# Minibinder design against a carrier domain-containing protein from Eubacteriales

The binder covers a mostly helical surface on its target, a carrier domain-containing protein from Eubacteriales. Leucine, alanine and valine side chains make a hydrophobic patch there, with acidic residues around its edges. The binder, a 70-residue miniprotein, meets it with its second and third helices.

Target sequence: MTDQKLEIKKKLHEIFSSVLERDIDFGELDVESGILEKFHIDSLIALQIIVRIEQDFGIVIEDDNVAVEILDSFNKAVEFISENQQVHEMR

Starting binder: SLPPREQAERELQAILDRVEREPDSITAEELRRMIRDVARKFRDHFEEVFPVLFANKNQLRAALEALAAQ

Structure prediction before any mutation:
Amino acid sequence: MTDQKLEIKKKLHEIFSSVLERDIDFGELDVESGILEKFHIDSLIALQIIVRIEQDFGIVIEDDNVAVEILDSFNKAVEFISENQQVHEMR
Amino acid sequence: SLPPREQAERELQAILDRVEREPDSITAEELRRMIRDVARKFRDHFEEVFPVLFANKNQLRAALEALAAQ
Repeated sequence: MTDQKLEIKKKLHEIFSSVLERDIDFGELDVESGILEKFHIDSLIALQIIVRIEQDFGIVIEDDNVAVEILDSFNKAVEFISENQQVHEMR
Repeated sequence: SLPPREQAERELQAILDRVEREPDSITAEELRRMIRDVARKFRDHFEEVFPVLFANKNQLRAALEALAAQ
């Protein structure tokens, strides 16, 4: 049985691992907050992850405060993506 | 002595202006490096610099794609 949120988490894990160029343990990313500090994500790396999220999930992220929030919390990223995939076709 | 946010804005705009005016003078890899240099120069100012990069993400992406197609 495949959960939509589980599939989103797997794609996010792949995106973070790819952009950071490291084999990151899933448990290290699946935290409530603090990802940006833990992995020392600078502003360019952060933008690269956001662009990959937009591309891979077919969504648009228009608010930089939202972008930082979802980069720093895996669960918030999953919630945002789940909510915004349902309307991405209209754009 | 400008605030870091304004310094980053000016440096990024100069890069984008060059890509627009002289696209043959720069490769996609060179553009990527120039953007990275801005991010690294201001790495202690994430909260000020990320909004600058984010505000220009579509323009930056379009510039990178145009240069890669050359």

At the start, the binder's helix 2 rests R36 and A39 on target L44. Helix 3 lays F46, F50 and F54 across the surface from target L36 to the region around D64, while binder K57 and R61 form salt bridges with target E54.

Nothing here is measured: the structures are computed, and each mutation's effect is inferred from the modelled interface. Each round modifies the best design so far and is compared with it.

## Round 1: R32H and L60I

With R32H and L60I together, the design is predicted to bind better. In helix 2, binder R32 has no stable partner, whereas H32 lies against target L44 and hydrogen-bonds to target Q48. In helix 3, L60 only grazes target L47, and I60 settles onto it. Binder I35 and L53 also pick up contact with L44.

Closer coverage of the two target leucines is a plausible cause, though neither mutation can be credited separately. Both are carried forward.

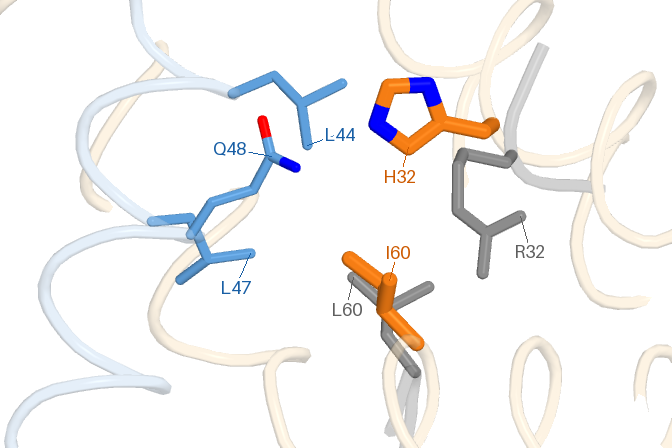
R32H and L60I beside target L44, L47 and Q48, with old side chains in gray, new ones in orange and target residues in blue. In every panel, a dashed line is a polar contact in that particular model; some don't hold up in repeat predictions, and the text doesn't count them.

## Round 2: K57F

K57F is predicted to bind far worse. The binder's lysine lies along target L47, forms a salt bridge with target E54 and hydrogen-bonds to the backbone of target I61. Phenylalanine keeps L47 and adds target V51, but a ring cannot replace the charged amino group. Losing those polar bonds probably outweighs the new contacts, and K57 stays.

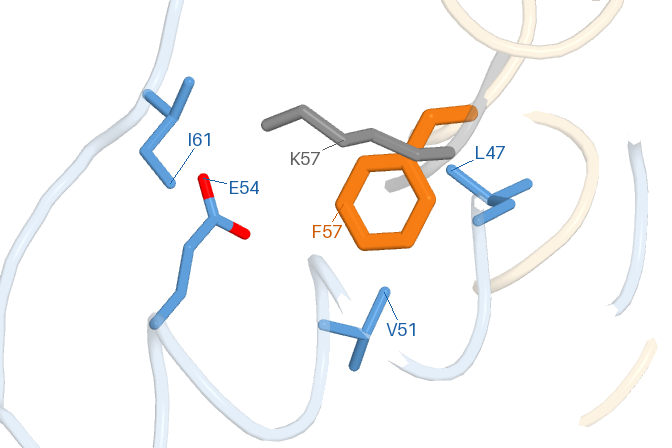
K57F with target L47, V51, E54 and I61.

## Round 3: E48D

Predicted binding is about the same with E48D. This helix 3 position makes no lasting contact with the target as either glutamate or aspartate, which fits the indifference to a shorter acid. A salt bridge appears elsewhere, between binder R40 and target D42, without a clear benefit. The mutation is not adopted.

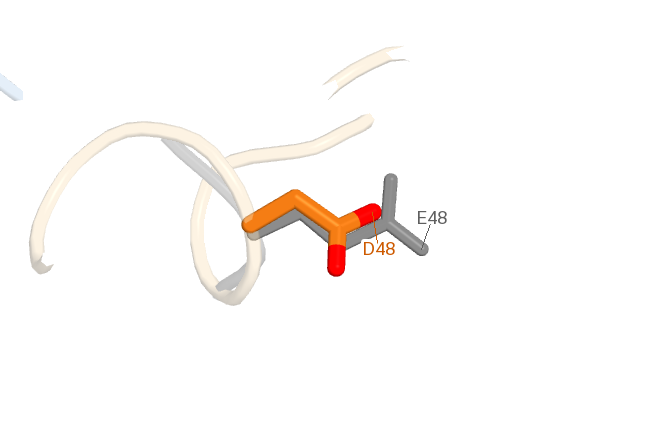
E48D on the binder, with no target residue near enough to be drawn.

## Round 4: I35K, F46W and F54D

Combining I35K, F46W and F54D gives a design predicted to bind far worse. Beforehand, binder I35 touches target L44, F46 sits against target L36, D42, S43 and A46, and F54 covers target L47, the I61 to D64 stretch and A67. The variant cannot be placed reliably on the target, so its contacts are unknown.

Two hydrophobic side chains become charged, one of them an acid where the target is already acidic, and a ring grows larger. Any of these could be responsible, and all are discarded.

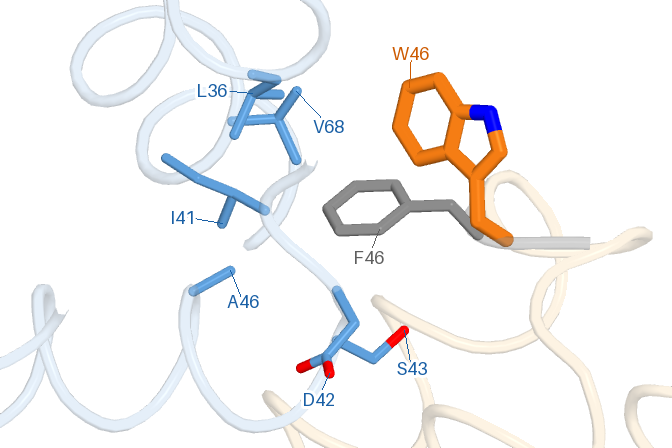
F46W near target L36, D42, S43 and A46, with the variant overlaid on the earlier design's pose.

## Round 5: I35V and R36D

The pair I35V and R36D is predicted to bind much worse. The shorter valine hardly reaches target L44, which binder L53 also stops touching. Binder D36 still contacts L44, as the arginine does, but brings a negative charge close to target D42. Thinner packing and charge repulsion may both contribute. Neither mutation is kept.

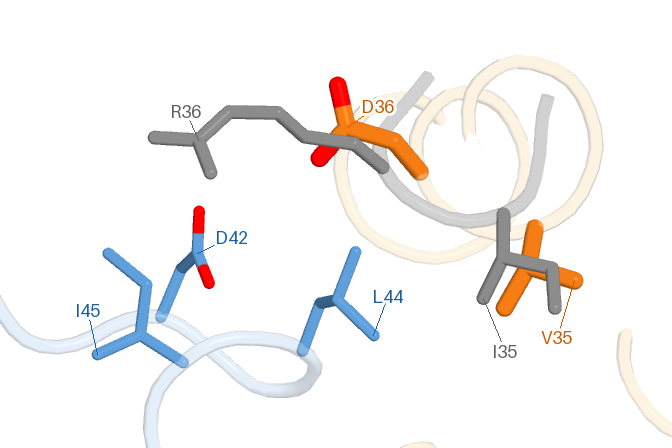
R36D and I35V beside target D42, L44 and I45.

## Round 6: F46L

On its own, F46L is predicted to bind worse. The binder's phenylalanine spans target L36, D42, S43 and A46, and leucine retains only D42. The site seems to need the reach and flat face of the ring, as well as a hydrophobic side chain. New contacts from binder A39 and F50 evidently do not compensate, so F46 remains.

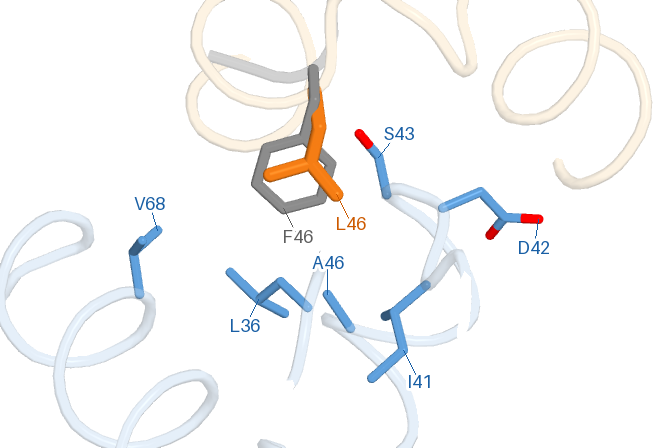
F46L among target L36, D42, S43, A46 and V68.

## Round 7: R36A and F54A

When R36A and F54A are made together, the design is predicted to bind far worse. Binder A36 only brushes target L44. Binder A54 is left with glancing contact to target L47 and D64, where the ring had also covered I61, E62, D63 and A67. Position 54 loses the broader contact, but the two truncations cannot be separated here. Both are dropped.

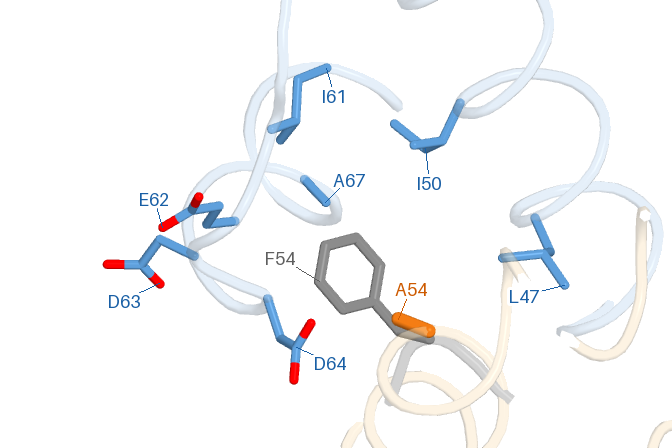
F54A facing target L47, the I61 to D64 stretch and A67.

## Round 8: A39V, R40D and K57L

A39V, R40D and K57L yield a design that is predicted to bind better. Binder A39 only skims target D42, S43 and L44, and the larger valine fits against them. Binder R40 has no consistent contact, while D40 sits near the like charge of target D42. Binder L57 touches target L47 and V51 but gives up the lysine's polar bonds.

Nearby, binder R36 forms a salt bridge with target D42, V49 reaches target S43, and the backbone of F50 hydrogen-bonds to S43, although binder L53 leaves L44. A closer fit around target D42 to L44 may explain the gain, but a net improvement does not show that each mutation helps. All three pass into the best design so far.

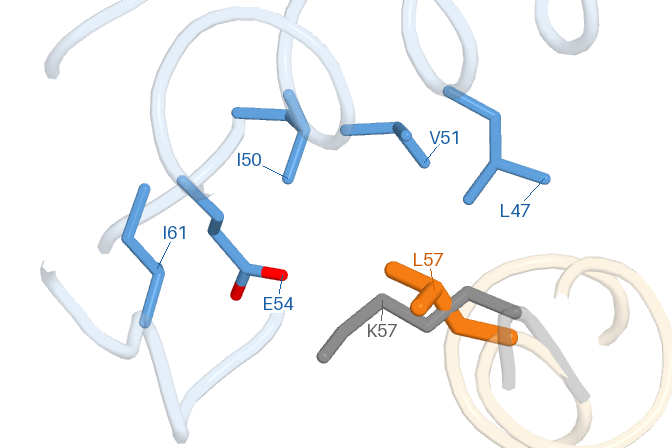
K57L with target L47, I50, V51, E54 and I61.

## Round 9: H32R, I35L and R36E

The variant carrying H32R, I35L and R36E is predicted to bind far worse. Binder R32 scarcely touches target L44, where the histidine had rested. L35 and E36 both keep contact with L44, but glutamate cannot form the arginine's salt bridge with target D42. The charge reversal is a reasonable suspect, alongside the looser contact at position 32. None of the mutations is retained.

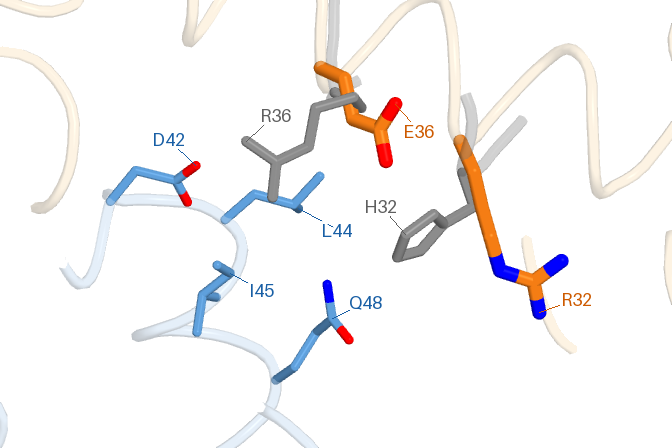
R36E and H32R near target D42, L44, I45 and Q48.

## Round 10: R36S and V39L

With R36S and V39L, predicted binding is far worse. No dependable pose emerges, so only the earlier contacts offer clues. Serine lacks the length and charge that let binder R36 reach target L44 and D42, and leucine may be too large for the place V39 occupies against target D42, S43 and L44. The best design so far is unchanged.

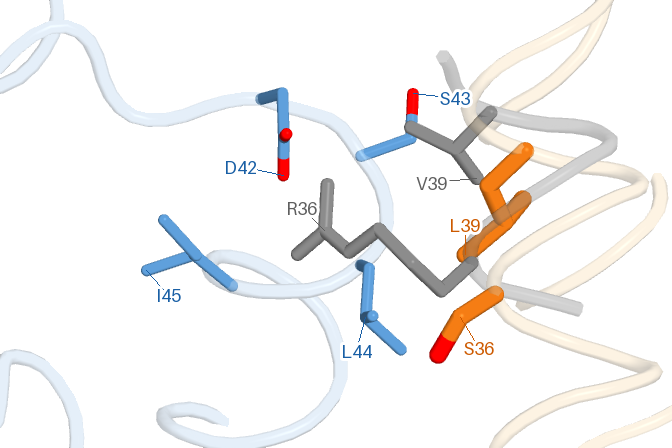
V39L and R36S beside target D42, S43, L44 and I45.

## Round 11: H32M and F50I

H32M plus F50I is predicted to bind much worse, and the binder adopts a different pose. Binder F50 had covered the middle of the patch, including target S43, A46, L47, D64, A67 and V68, whereas I50 ends up on target V51 and Q55. Binder position 32 moves from target L44 to S43 and L47.

The ring may help hold the original arrangement, though the methionine could also drive the shift. Both mutations are set aside.

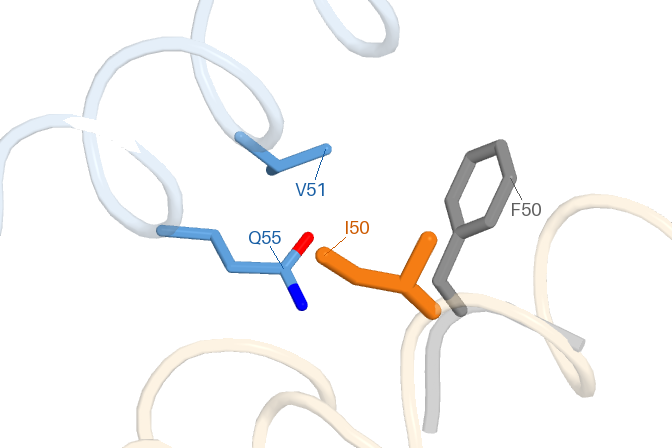
F50I with target V51 and Q55, shown with the earlier binder overlaid on the variant's pose.

## Round 12: R36M and L57F

Together, R36M and L57F are predicted to bind far worse, and the model finds no trustworthy placement for the binder. Methionine lacks the charge that pairs binder R36 with target D42. Phenylalanine adds bulk where binder L57 meets target L47 and V51, and it also fared poorly in round 2. Either change could account for the result, and neither is kept.

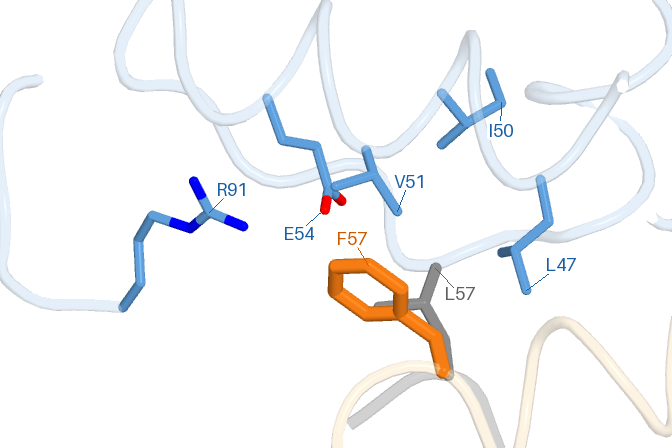
L57F near target L47, I50, V51 and E54.

## Round 13: L57K

L57K, which restores the starting lysine, is predicted to bind better. Binder L57 offers only nonpolar contact with target L47 and V51. Lysine keeps L47 and recovers both the salt bridge with target E54 and the hydrogen bond to the backbone of target I61. Binder R61 trades its own bridge with E54 for contact with V51, and binder E65 hydrogen-bonds to target Q55. At the other end, binder F46 and V49 lose touch with target L36 and S43, respectively.

Lysine now outperforms both leucine and phenylalanine, probably because it combines a hydrocarbon stem with a charged tip. This suggests that round 8 improved in spite of K57L. K57 is carried forward.

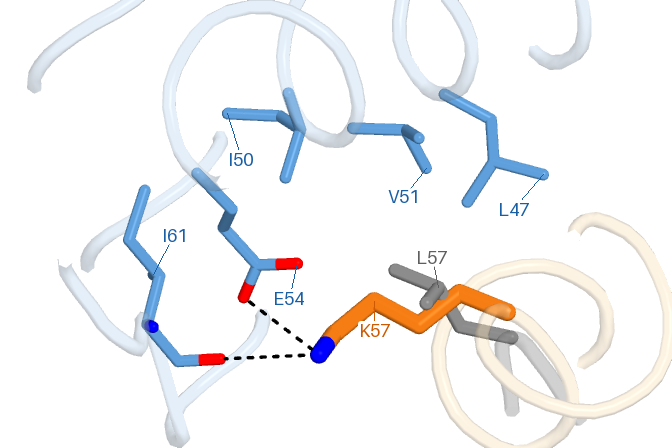
L57K with target L47, V51, E54 and I61.

## Round 14: A28P, I35L and R36E

A design with A28P, I35L and R36E is predicted to bind far worse. Binder position 28 has no steady contact as alanine or proline, and L35 stays on target L44. Binder E36 loses the bridge to target D42 and hardly meets L44. The contact of binder H32 with L44 also disappears, as does the backbone hydrogen bond from F50 to target S43.

Round 9 shares I35L and R36E, which casts suspicion on that pair, and the contacts point more toward R36E. These mutations are left behind.

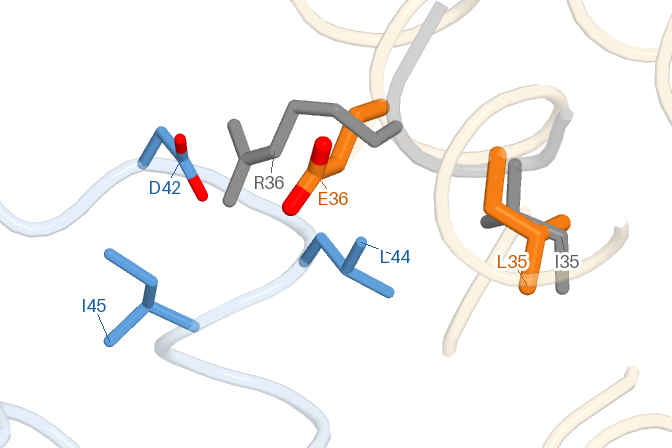
R36E and I35L beside target D42, L44 and I45.

## Round 15: D40R

Reverting position 40 with D40R is predicted to bind worse. The mutation removes the like-charge pairing of binder D40 with target D42, and the arginine finds no stable partner. Elsewhere, binder L53 and F54 gain hydrophobic contacts while K57 loses its packing against target E54. These contacts do not explain the preference for aspartate. D40 is kept.

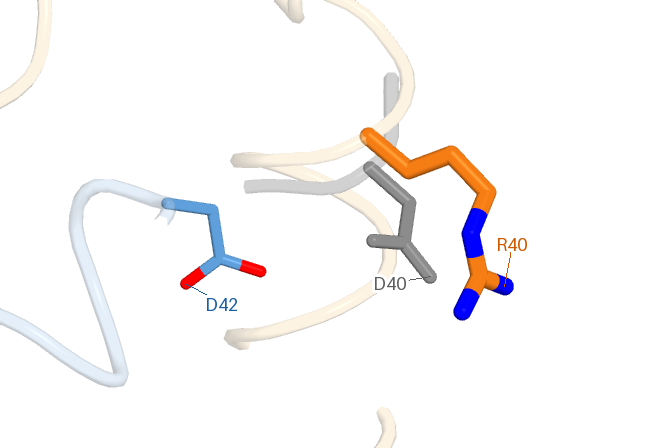
D40R next to target D42.

## Round 16: F50R

For F50R, the prediction is far worse binding. Binder R50 forms a salt bridge with target D64 and still touches target S43 and V68, but it loses the ring's contact with A46, L47 and A67. Binder V39 also pulls away from target S43 and L44, and F46 from target A46. A salt bridge at the edge appears to be a poor exchange for covering the hydrophobic center, so F50 stays.

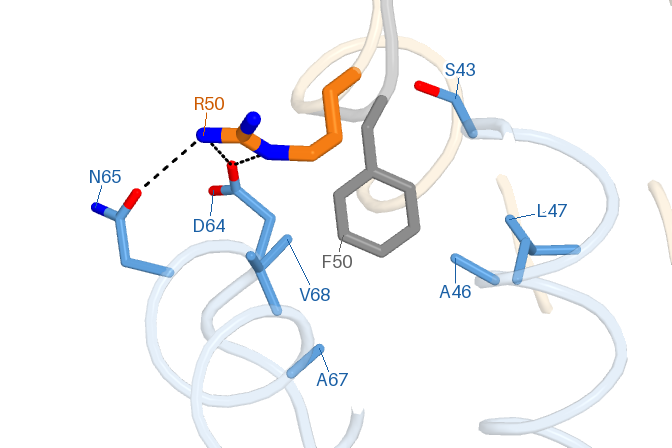
F50R among target S43, A46, L47, D64, A67 and V68.

## The best design and what the target wants

The best design overall comes from round 13 and differs from the start by R32H, A39V, R40D and L60I. It is predicted to bind far better than the starting binder, with a confidently modelled interface.

Final binder: SLPPREQAERELQAILDRVEREPDSITAEELHRMIRDVVDKFRDHFEEVFPVLFANKNQIRAALEALAAQ

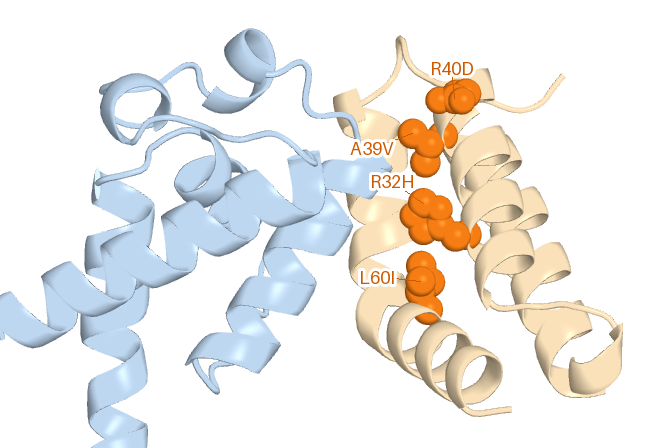
The whole final complex, with the target in pale blue, the binder in pale orange and the side chains that differ from the start as orange spheres.

The predictions favor a row of phenylalanines on binder helix 3: F46 against target D42, S43 and A46, F50 over the hydrophobic center, and F54 along target I61 to D64. Single mutations support F46 and F50, while F54 is changed only in combinations. Beside this row, lysine is preferred at binder position 57, where it reaches target E54 and the I61 backbone, and binder I60 covers target L47.

On helix 2, the favored arrangement surrounds target L44 with binder H32, I35, R36 and V39, with R36 also pairing with target D42. These preferences, like that for I60, rest on combined mutations, although every variant that replaces R36 is predicted to bind far worse. Binder position 40 favors aspartate over arginine despite the neighboring target acid.

The predictions argue against shrinking the phenylalanines or replacing them with charged residues, removing the positive charge at binder position 36, and putting a purely hydrophobic side chain at binder position 57.